The binder, an antibody Fv, covers a mostly helical surface on its target, a bacterial sequence identified as transcription-repair coupling factor, possibly a single domain of it. At the centre of this surface is a helix that exposes glutamate, glutamine and lysine side chains. Part of another helix lies on one side, and on the other is a hydrophobic patch of valines and a tryptophan that reaches onto a strand.

Target sequence: MFVHHVFFWLSNAGSAEDRAQLLEGLNSLKEIEEIRQLHIGVPADTNRPVIDSSYEFSLLMLFESKEAHDAYQVHPVHQEFVQKCSSLWSKVVIYDAVEA

Starting design: VH: EVQLVESGGGLVQPGGSLRLSCAASGFKFEWSPMNWVRQAPGKGLEWVGEISNILSGGTTHYAESVKGRFTISRDDSKNSLYLQMNSLKTEDTAVYYCARILAFEAFSKNSNANKDPWGQGTTVTVSS VL: DIVMTQTPLSLSVTPGQPASISCKSSQSLVDSYGYTYLNWVLQKPGQSPQRLIYEASKRSSGVPDRFSGSGSGTDFTLKISRVEAEDVGVYYCMQLRYGTTFGQGTKLEIK

In silico complex, binder last:
Amino acid sequence: MFVHHVFFWLSNAGSAEDRAQLLEGLNSLKEIEEIRQLHIGVPADTNRPVIDSSYEFSLLMLFESKEAHDAYQVHPVHQEFVQKCSSLWSKVVIYDAVEA
Amino acid sequence: EVQLVESGGGLVQPGGSLRLSCAASGFKFEWSPMNWVRQAPGKGLEWVGEISNILSGGTTHYAESVKGRFTISRDDSKNSLYLQMNSLKTEDTAVYYCARILAFEAFSKNSNANKDPWGQGTTVTVSS
Amino acid sequence: DIVMTQTPLSLSVTPGQPASISCKSSQSLVDSYGYTYLNWVLQKPGQSPQRLIYEASKRSSGVPDRFSGSGSGTDFTLKISRVEAEDVGVYYCMQLRYGTTFGQGTKLEIK
């Protein structure tokens, strides 16, 4: 199991339009068959110093393998997502993980 | 202002090597796919190759006419695109452009997000 | 390699008259997700290319509505409903599905 976890920050924090467009783009990724499981989230209502709640969206994806993840990266739907949405974010942080 | 500026062109003998550079400004270079395109004297446009953005793995693809001889790379910290040309042939003589080429229009209303900028080009002459 | 074929290679048009350029691809430019990977660009004299049409039929921002694109699969057309003097240059179709390939170009001149 390969975990690909991406966090997005908006360029225009507080823009409802930009937020809605980025969410539309994130939802478009659900068409990609290589993704075993996909979750789109927002910061939970938790408030400890160790918790980073500054992001706008969390995108969590599970793949059967690194090969499936690599196919996702070059997938036409993913390329469209990046082209349509990348001007909406100021920062992206990625955590990739495999079983310990 | 969105801008691409090529450099590194010149006169080189067949079999030689040359490295082209492209400096980008005014757009989010790290999230953009980048391309090299060439135009031989009096001829049409010919795609040379591309390099994807970091979210798409930074992968490269090349035209068959240059595969194995040319290498595209990028340095996102310097907003720079490169073309390493080895084993040059006379048919490689052209003006070389760097370009952002997008298949889709961005959601953002920022006019810079939807521009497909091309540089002014740098001339490579391969001649004995 | 994918082949992109434009016809005609040259046009001479009276101002105010329509123009039509055909572009044919050796392979389908529509993927299994329904995206059409066909752009039209114009290279005006002494300038770098500029995108006119993306996804076969969508006008780029700032492109006049006298330009229209149509077609699907392997056959595509760029139409200019009323040619103006500023439209002179070389028009290229380009495919983006299998790397990138330009057509040969169509030179448009004012008669």

All structures and effects on binding described here come from computational models of the complex, not from measurements. HC and LC mark the binder's heavy and light chains, and residues are numbered sequentially along each chain rather than by an antibody scheme.

In the starting model, CDR-H3 lies along the central helix at target Gln83 and Lys84. CDR-H1 and CDR-H2 meet the patch around target Trp89, while CDR-L1 reaches target His75, Val77 and Glu80.

## Mutant 1: HC 106

The first mutant has lysine in place of HC Ala106, a CDR-H3 residue that rests against target Lys84. The mutation is predicted to be harmful, and the starting design stays.

The lysine forms hydrogen bonds to target Ser86 and the backbone of target Gln83. However, the packing against target Lys84 goes, and neighbouring HC Phe107 loses its contact with target Glu24. A long, flexible side chain here probably disturbs the seating of the loop by more than its new bonds repay.

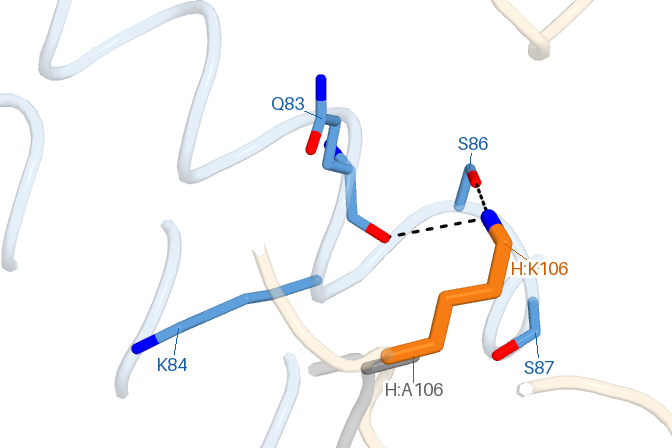
Lysine (orange) in place of HC Ala106 (gray), with target Gln83, Lys84, Ser86 and Ser87 in blue. The close-ups each come from a single predicted structure, whose polar contacts are dashed; only those that persist from model to model count as bonds in the text.

## Mutant 2: HC 53 and 106

This mutant combines aspartate in place of HC Asn53 with serine in place of HC Ala106. The asparagine, in CDR-H2, only grazes target Val82, and the alanine sits against target Lys84. Together the mutations are predicted to be helpful, and both are carried forward.

HC Asp53 remains as peripheral as the asparagine. HC Ser106 hydrogen-bonds to target Ser87 and the backbone of target Lys84. Serine offers a hydroxyl with little added bulk, which makes it the likelier source of the gain, though neither mutation is tested alone.

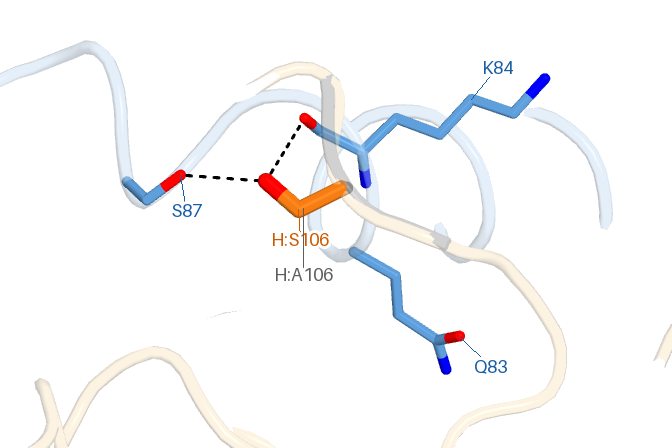
Serine in place of HC Ala106, beside target Gln83, Lys84 and Ser87.

## Mutant 3: HC 107

Here CDR-H3 carries tyrosine in place of HC Phe107. The phenylalanine ring lies between helices, among target Gln21, Glu24, Lys84, Cys85 and Leu88, and its backbone hydrogen-bonds to that of Lys84. The change is predicted to be harmless but brings no gain, so phenylalanine stays.

Tyrosine keeps the backbone bond and most of the packing, while the contact with target Glu24 becomes a hydrogen bond. The ring seems to be what matters. A bond to an exposed carboxylate may do little more than replace bonds to water.

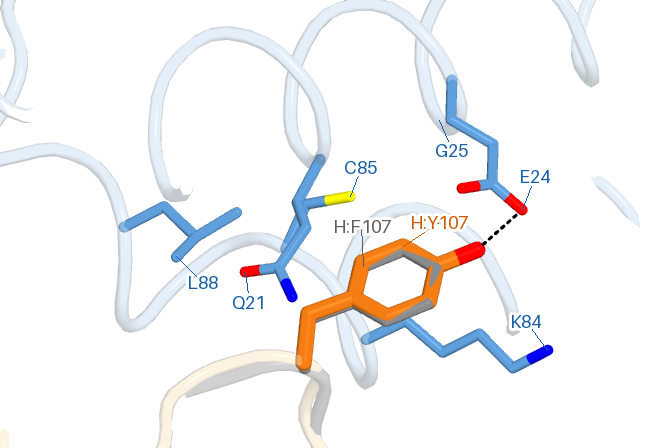
Tyrosine in place of HC Phe107, among target Gln21, Glu24, Lys84, Cys85 and Leu88.

## Mutant 4: HC 112 and LC 33

The mutations are glutamate in place of HC Asn112 and asparagine in place of LC Tyr33. HC Asn112, in CDR-H3, has no stable contact with the target. LC Tyr33, in CDR-L1, leans on target Glu31, His75 and Val77 and hydrogen-bonds to His75. The pair is predicted to be harmless, about level with the best design so far, and is not kept.

HC Glu112 likewise finds no lasting partner, and LC Asn33 only brushes target Glu31 and Val77. Nearby LC Tyr35 also loses its packing and hydrogen bond with target Glu80. That these losses cost so little suggests that CDR-L1 contributes only modestly, unless the glutamate compensates indirectly.

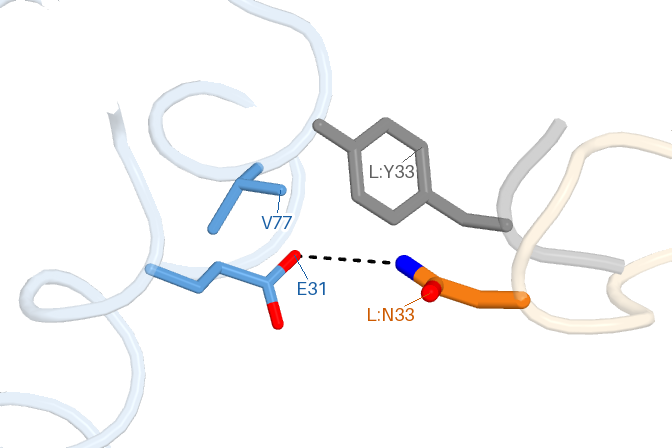
Asparagine in place of LC Tyr33 near target Glu31 and Val77, with the earlier binder superimposed on the new pose.

## Mutant 5: LC 35

Next comes isoleucine in place of LC Tyr35, a CDR-L1 residue that lies against target Val77 and Glu80 and hydrogen-bonds to the glutamate. This mutation is predicted to be helpful, and it joins HC Asp53 and Ser106 in the best design so far.

The isoleucine makes only glancing contact with target Pro76 and Glu80, so the contacts do not explain the gain. Possibly the tyrosine's hydrogen bond is worth little, and removing its large ring lets the other loops settle more comfortably.

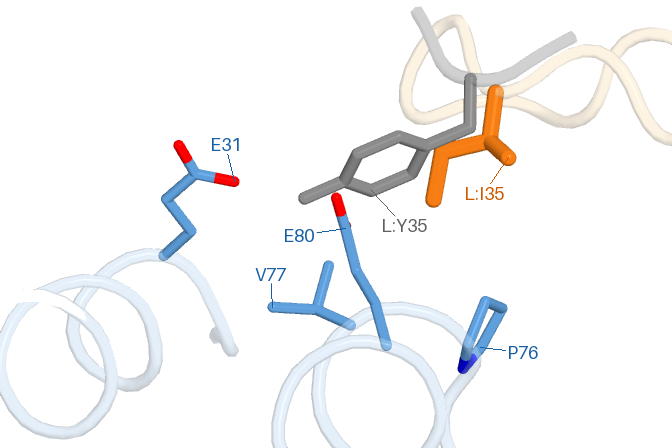
Isoleucine in place of LC Tyr35, with target Glu31, Pro76, Val77 and Glu80.

## Mutant 6: HC 53 and 54

CDR-H2 receives leucine in place of HC Asp53 and tyrosine in place of HC Ile54. The old residues just reach target Val82 and Gln73, respectively. The combination is predicted to be very harmful and is dropped.

The mutant cannot be placed reliably on the target, so there are no new contacts to interpret. Although these positions make little contact, they may help shape the loop or lack room for bulkier side chains. Either mutation could be responsible.

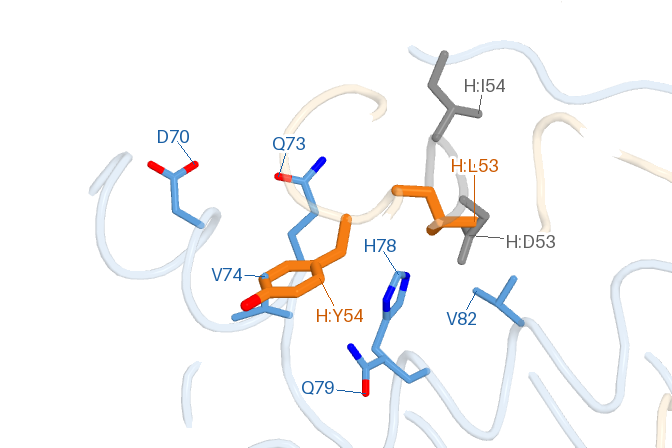
Leucine in place of HC Asp53 and tyrosine in place of HC Ile54, overlaid on the earlier design's pose near target Gln73, His78, Gln79 and Val82.

## Mutant 7: HC 102 and 113

Both mutations fall in CDR-H3: aspartate in place of HC Leu102, which presses against target Gln83, and glycine in place of HC Ala113, which skims target Ser87. They are predicted to be strongly harmful, and neither is retained.

HC Asp102 still meets target Gln83, but HC Gly113 has no consistent contact, and HC Phe107 no longer rests on target Glu24. Partly burying a charge where leucine sits may be costly, and glycine may loosen the loop. This mutant cannot separate the two effects.

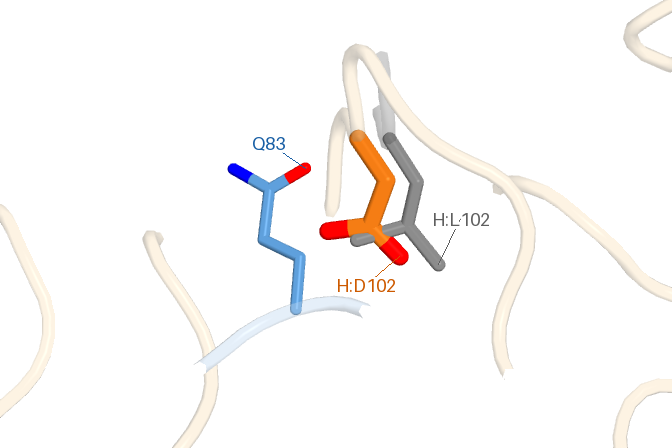
Aspartate in place of HC Leu102, next to target Gln83.

## Mutant 8: LC 35

This mutant puts histidine in place of LC Ile35, which has only light contact with target Pro76 and Glu80. Predicted to be harmless but no improvement, it leaves the best design so far unchanged.

Histidine sits against both residues and hydrogen-bonds to target Glu80, while HC Phe104 gains contact with target Gln79. Tyrosine and histidine each bond to this glutamate, yet neither outperforms isoleucine. The bond therefore appears to add little to predicted binding.

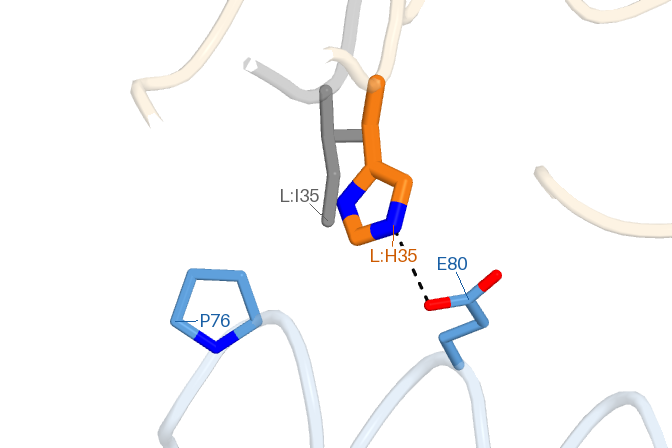
Histidine in place of LC Ile35, beside target Pro76 and Glu80.

## Mutant 9: HC 102 and 104

CDR-H3 now has tyrosine in place of HC Leu102 and aspartate in place of HC Phe104. Both old side chains lie against target Gln83. The phenylalanine also covers target Glu80 and hydrogen-bonds to Gln83 through its own backbone. The result is predicted to be very harmful, and the mutant is set aside.

No trustworthy arrangement of the complex emerges. Aspartate removes an aromatic surface and would bring a negative charge close to target Glu80, while tyrosine may crowd the leucine's space. Both are plausible causes.

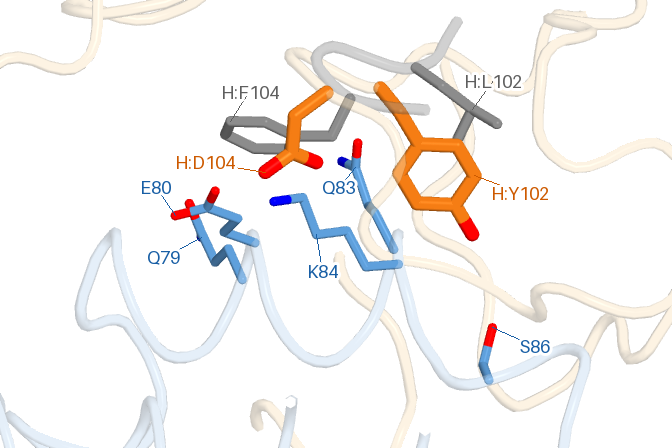
Tyrosine in place of HC Leu102 and aspartate in place of HC Phe104, overlaid on the earlier design's pose near target Glu80, Gln83 and Lys84.

## Mutant 10: HC 55 and 102

Isoleucine in place of HC Leu55 is paired with phenylalanine in place of HC Leu102. The first leucine, in CDR-H2, nestles against target Val82 and Trp89, and the second against target Gln83. Although both mutations preserve hydrophobic character, the pair is predicted to be highly harmful and is discarded.

The new side chains keep the same partners, so the contacts leave the loss unexplained. Shape may be the issue, since isoleucine branches closer to the backbone than leucine, and phenylalanine is larger and flatter.

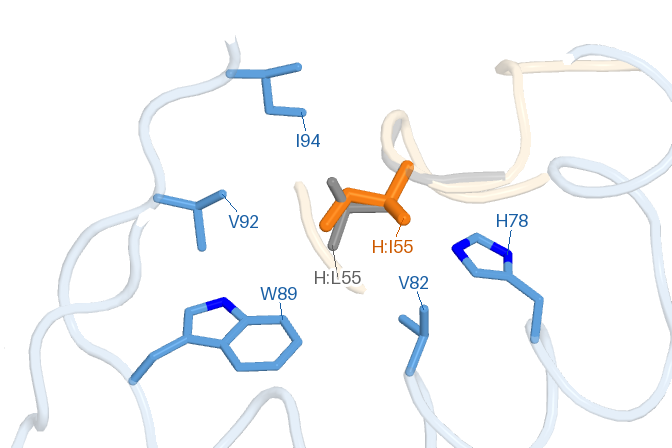
Isoleucine in place of HC Leu55, with target His78, Val82, Trp89, Val92 and Ile94.

## Mutant 11: HC 55 and 56

In CDR-H2, glutamine goes in place of HC Leu55 and arginine in place of HC Ser56. The leucine contacts target Val82 and Trp89, while the serine lies just within reach of target Gln73, Val74, His78, Gln79 and Val82. These mutations are predicted to be severely harmful, so leucine and serine remain.

The binder's position becomes too uncertain to assign contacts. Glutamine would put a polar amide on a hydrophobic patch, and arginine may not fit where the target surrounds a small serine.

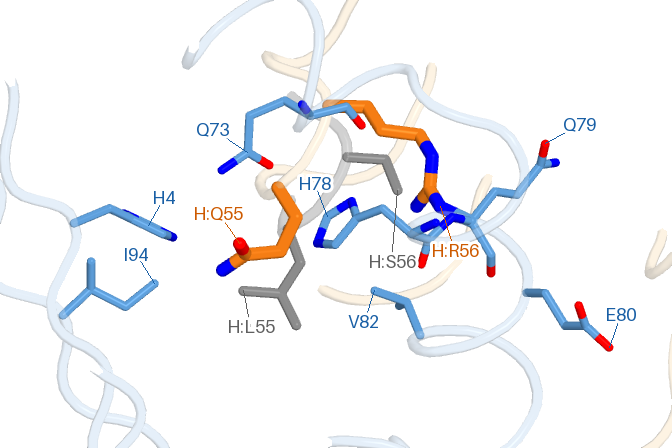
Glutamine in place of HC Leu55 and arginine in place of HC Ser56, with target residues including Gln73, His78, Gln79 and Val82.

## Mutant 12: HC 55 and 104

This mutant has isoleucine in place of HC Leu55 and tyrosine in place of HC Phe104. The leucine sits on target Val82 and Trp89, and the phenylalanine on target Glu80 and Gln83, with a backbone hydrogen bond to the latter. The combined effect is predicted to be very harmful, and neither mutation goes forward.

HC Ile55 keeps target Val82 but exchanges Trp89 for Ile94. HC Tyr104 adds contact with target Lys84 but loses the backbone bond to Gln83. Either shift could matter. Isoleucine at HC 55 is shared with mutant 10, which casts suspicion on it without isolating its effect.

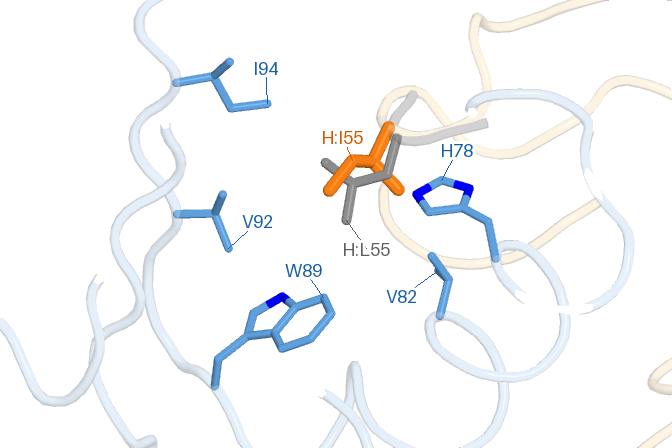
Isoleucine in place of HC Leu55, shown with target Val82, Trp89 and Ile94.

## Mutant 13: HC 107

Tyrosine in place of HC Phe107 returns, now in a design containing LC Ile35. The phenylalanine still lies among target Gln21, Glu24, Lys84, Cys85 and Leu88. Again the mutation is predicted to be harmless, with no real change, and it is not adopted.

As before, tyrosine hydrogen-bonds to target Glu24 and preserves the remaining packing and the backbone bond to target Lys84. The site appears to accept either ring equally well.

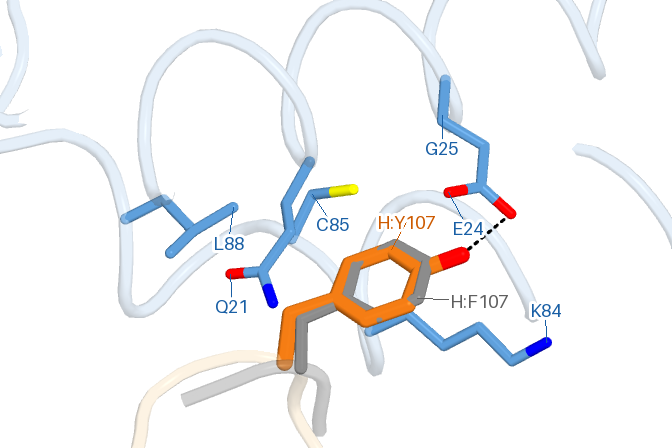
Tyrosine in place of HC Phe107, with target Gln21, Glu24, Gly25, Lys84, Cys85 and Leu88.

## Mutant 14: HC 53 and 56

Two aromatic residues enter CDR-H2: tryptophan in place of HC Asp53 and tyrosine in place of HC Ser56. Both old residues graze target Val82, and the serine also skirts target Gln73, Val74, His78 and Gln79. The mutant is predicted to be strongly harmful, and the best design so far stands.

HC Trp53 now lies against target Val82, and HC Tyr56 against target Gln73 and Gln79. Meanwhile HC Leu55 loses its hold on both Val82 and Trp89 of the target. The large rings seem to make their contacts by displacing a more valuable one.

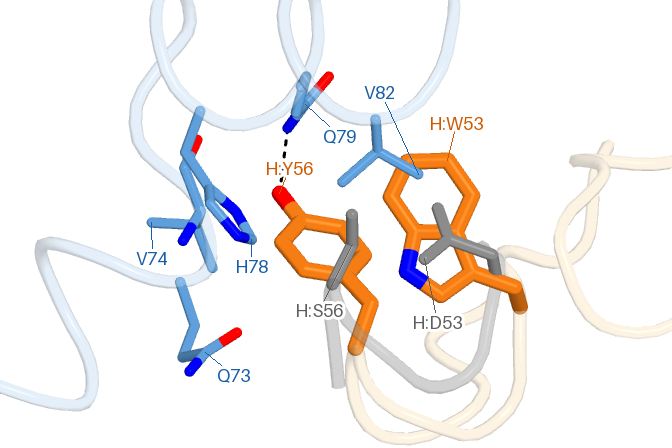
Tryptophan in place of HC Asp53 and tyrosine in place of HC Ser56, near target Gln73, Gln79 and Val82.

## Mutant 15: HC 31 and 105

The mutations are phenylalanine in place of HC Trp31 and glutamine in place of HC Glu105. The tryptophan, in CDR-H1, covers target Ser86, Trp89 and Val92, while the glutamate, in CDR-H3, only brushes target Lys84. This pair is predicted to be helpful, and both are kept.

HC Phe31 retains target Ser86 and Trp89 but gives up Val92, and HC Gln105 stays marginal. HC Lys28 gains a hydrogen bond to the backbone of target Ser86. The smaller ring may let CDR-H1 seat better, though removing the charge at HC 105 could also contribute.

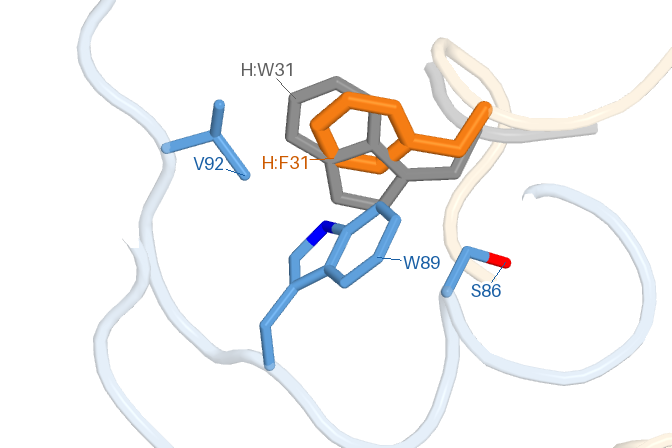
Phenylalanine in place of HC Trp31, beside target Ser86, Trp89 and Val92.

## The resulting design

Mutant 15 is the best design overall: VH: EVQLVESGGGLVQPGGSLRLSCAASGFKFEFSPMNWVRQAPGKGLEWVGEISDILSGGTTHYAESVKGRFTISRDDSKNSLYLQMNSLKTEDTAVYYCARILAFQSFSKNSNANKDPWGQGTTVTVSS VL: DIVMTQTPLSLSVTPGQPASISCKSSQSLVDSYGITYLNWVLQKPGQSPQRLIYEASKRSSGVPDRFSGSGSGTDFTLKISRVEAEDVGVYYCMQLRYGTTFGQGTKLEIK

It differs from the start by HC Phe31, Asp53, Gln105 and Ser106, and by LC Ile35. It is predicted to be far better than the starting design, and its interface is modelled with confidence. That model also shows a salt bridge between HC Lys109 and target Glu17.

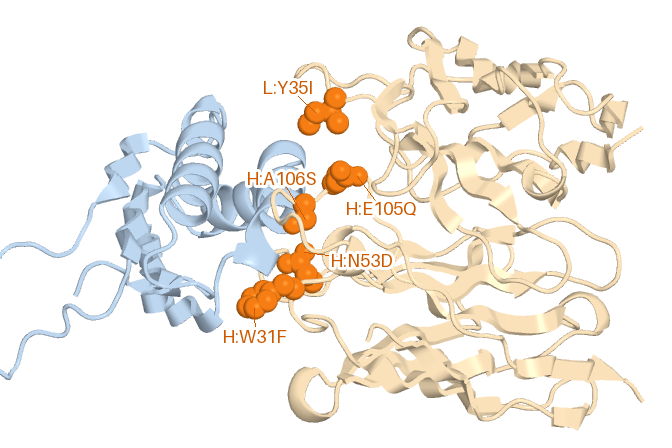
The whole final complex, with the target in pale blue, the binder in pale orange and the side chains that differ from the start as orange spheres.

## What this target wants from a binder

The predictions favor an interface carried by the heavy chain, with CDR-H3 along the central helix. They favor leucine at HC 102 and phenylalanine at HC 104 against target Gln83, with the backbone hydrogen bonds from HC 103 and 104 intact. HC 106 suits a small residue such as serine, and HC 107 an aromatic ring, either phenylalanine or tyrosine.

Around target Val82 and Trp89, the favored arrangement is leucine at HC 55, compact polar neighbours at HC 53 and 56, and phenylalanine at HC 31, with HC Lys28 bonding to the target backbone. Many of these preferences rest on paired mutations and are correspondingly less certain. CDR-L1 is more forgiving, with isoleucine or histidine preferred to tyrosine at LC 35.

The predictions argue against lysine at HC 106, bulky residues around HC Leu55, and changes of charge or even shape at HC 55, 102 and 104. They favor keeping the fit of these hydrophobic side chains over adding hydrogen bonds at the rim.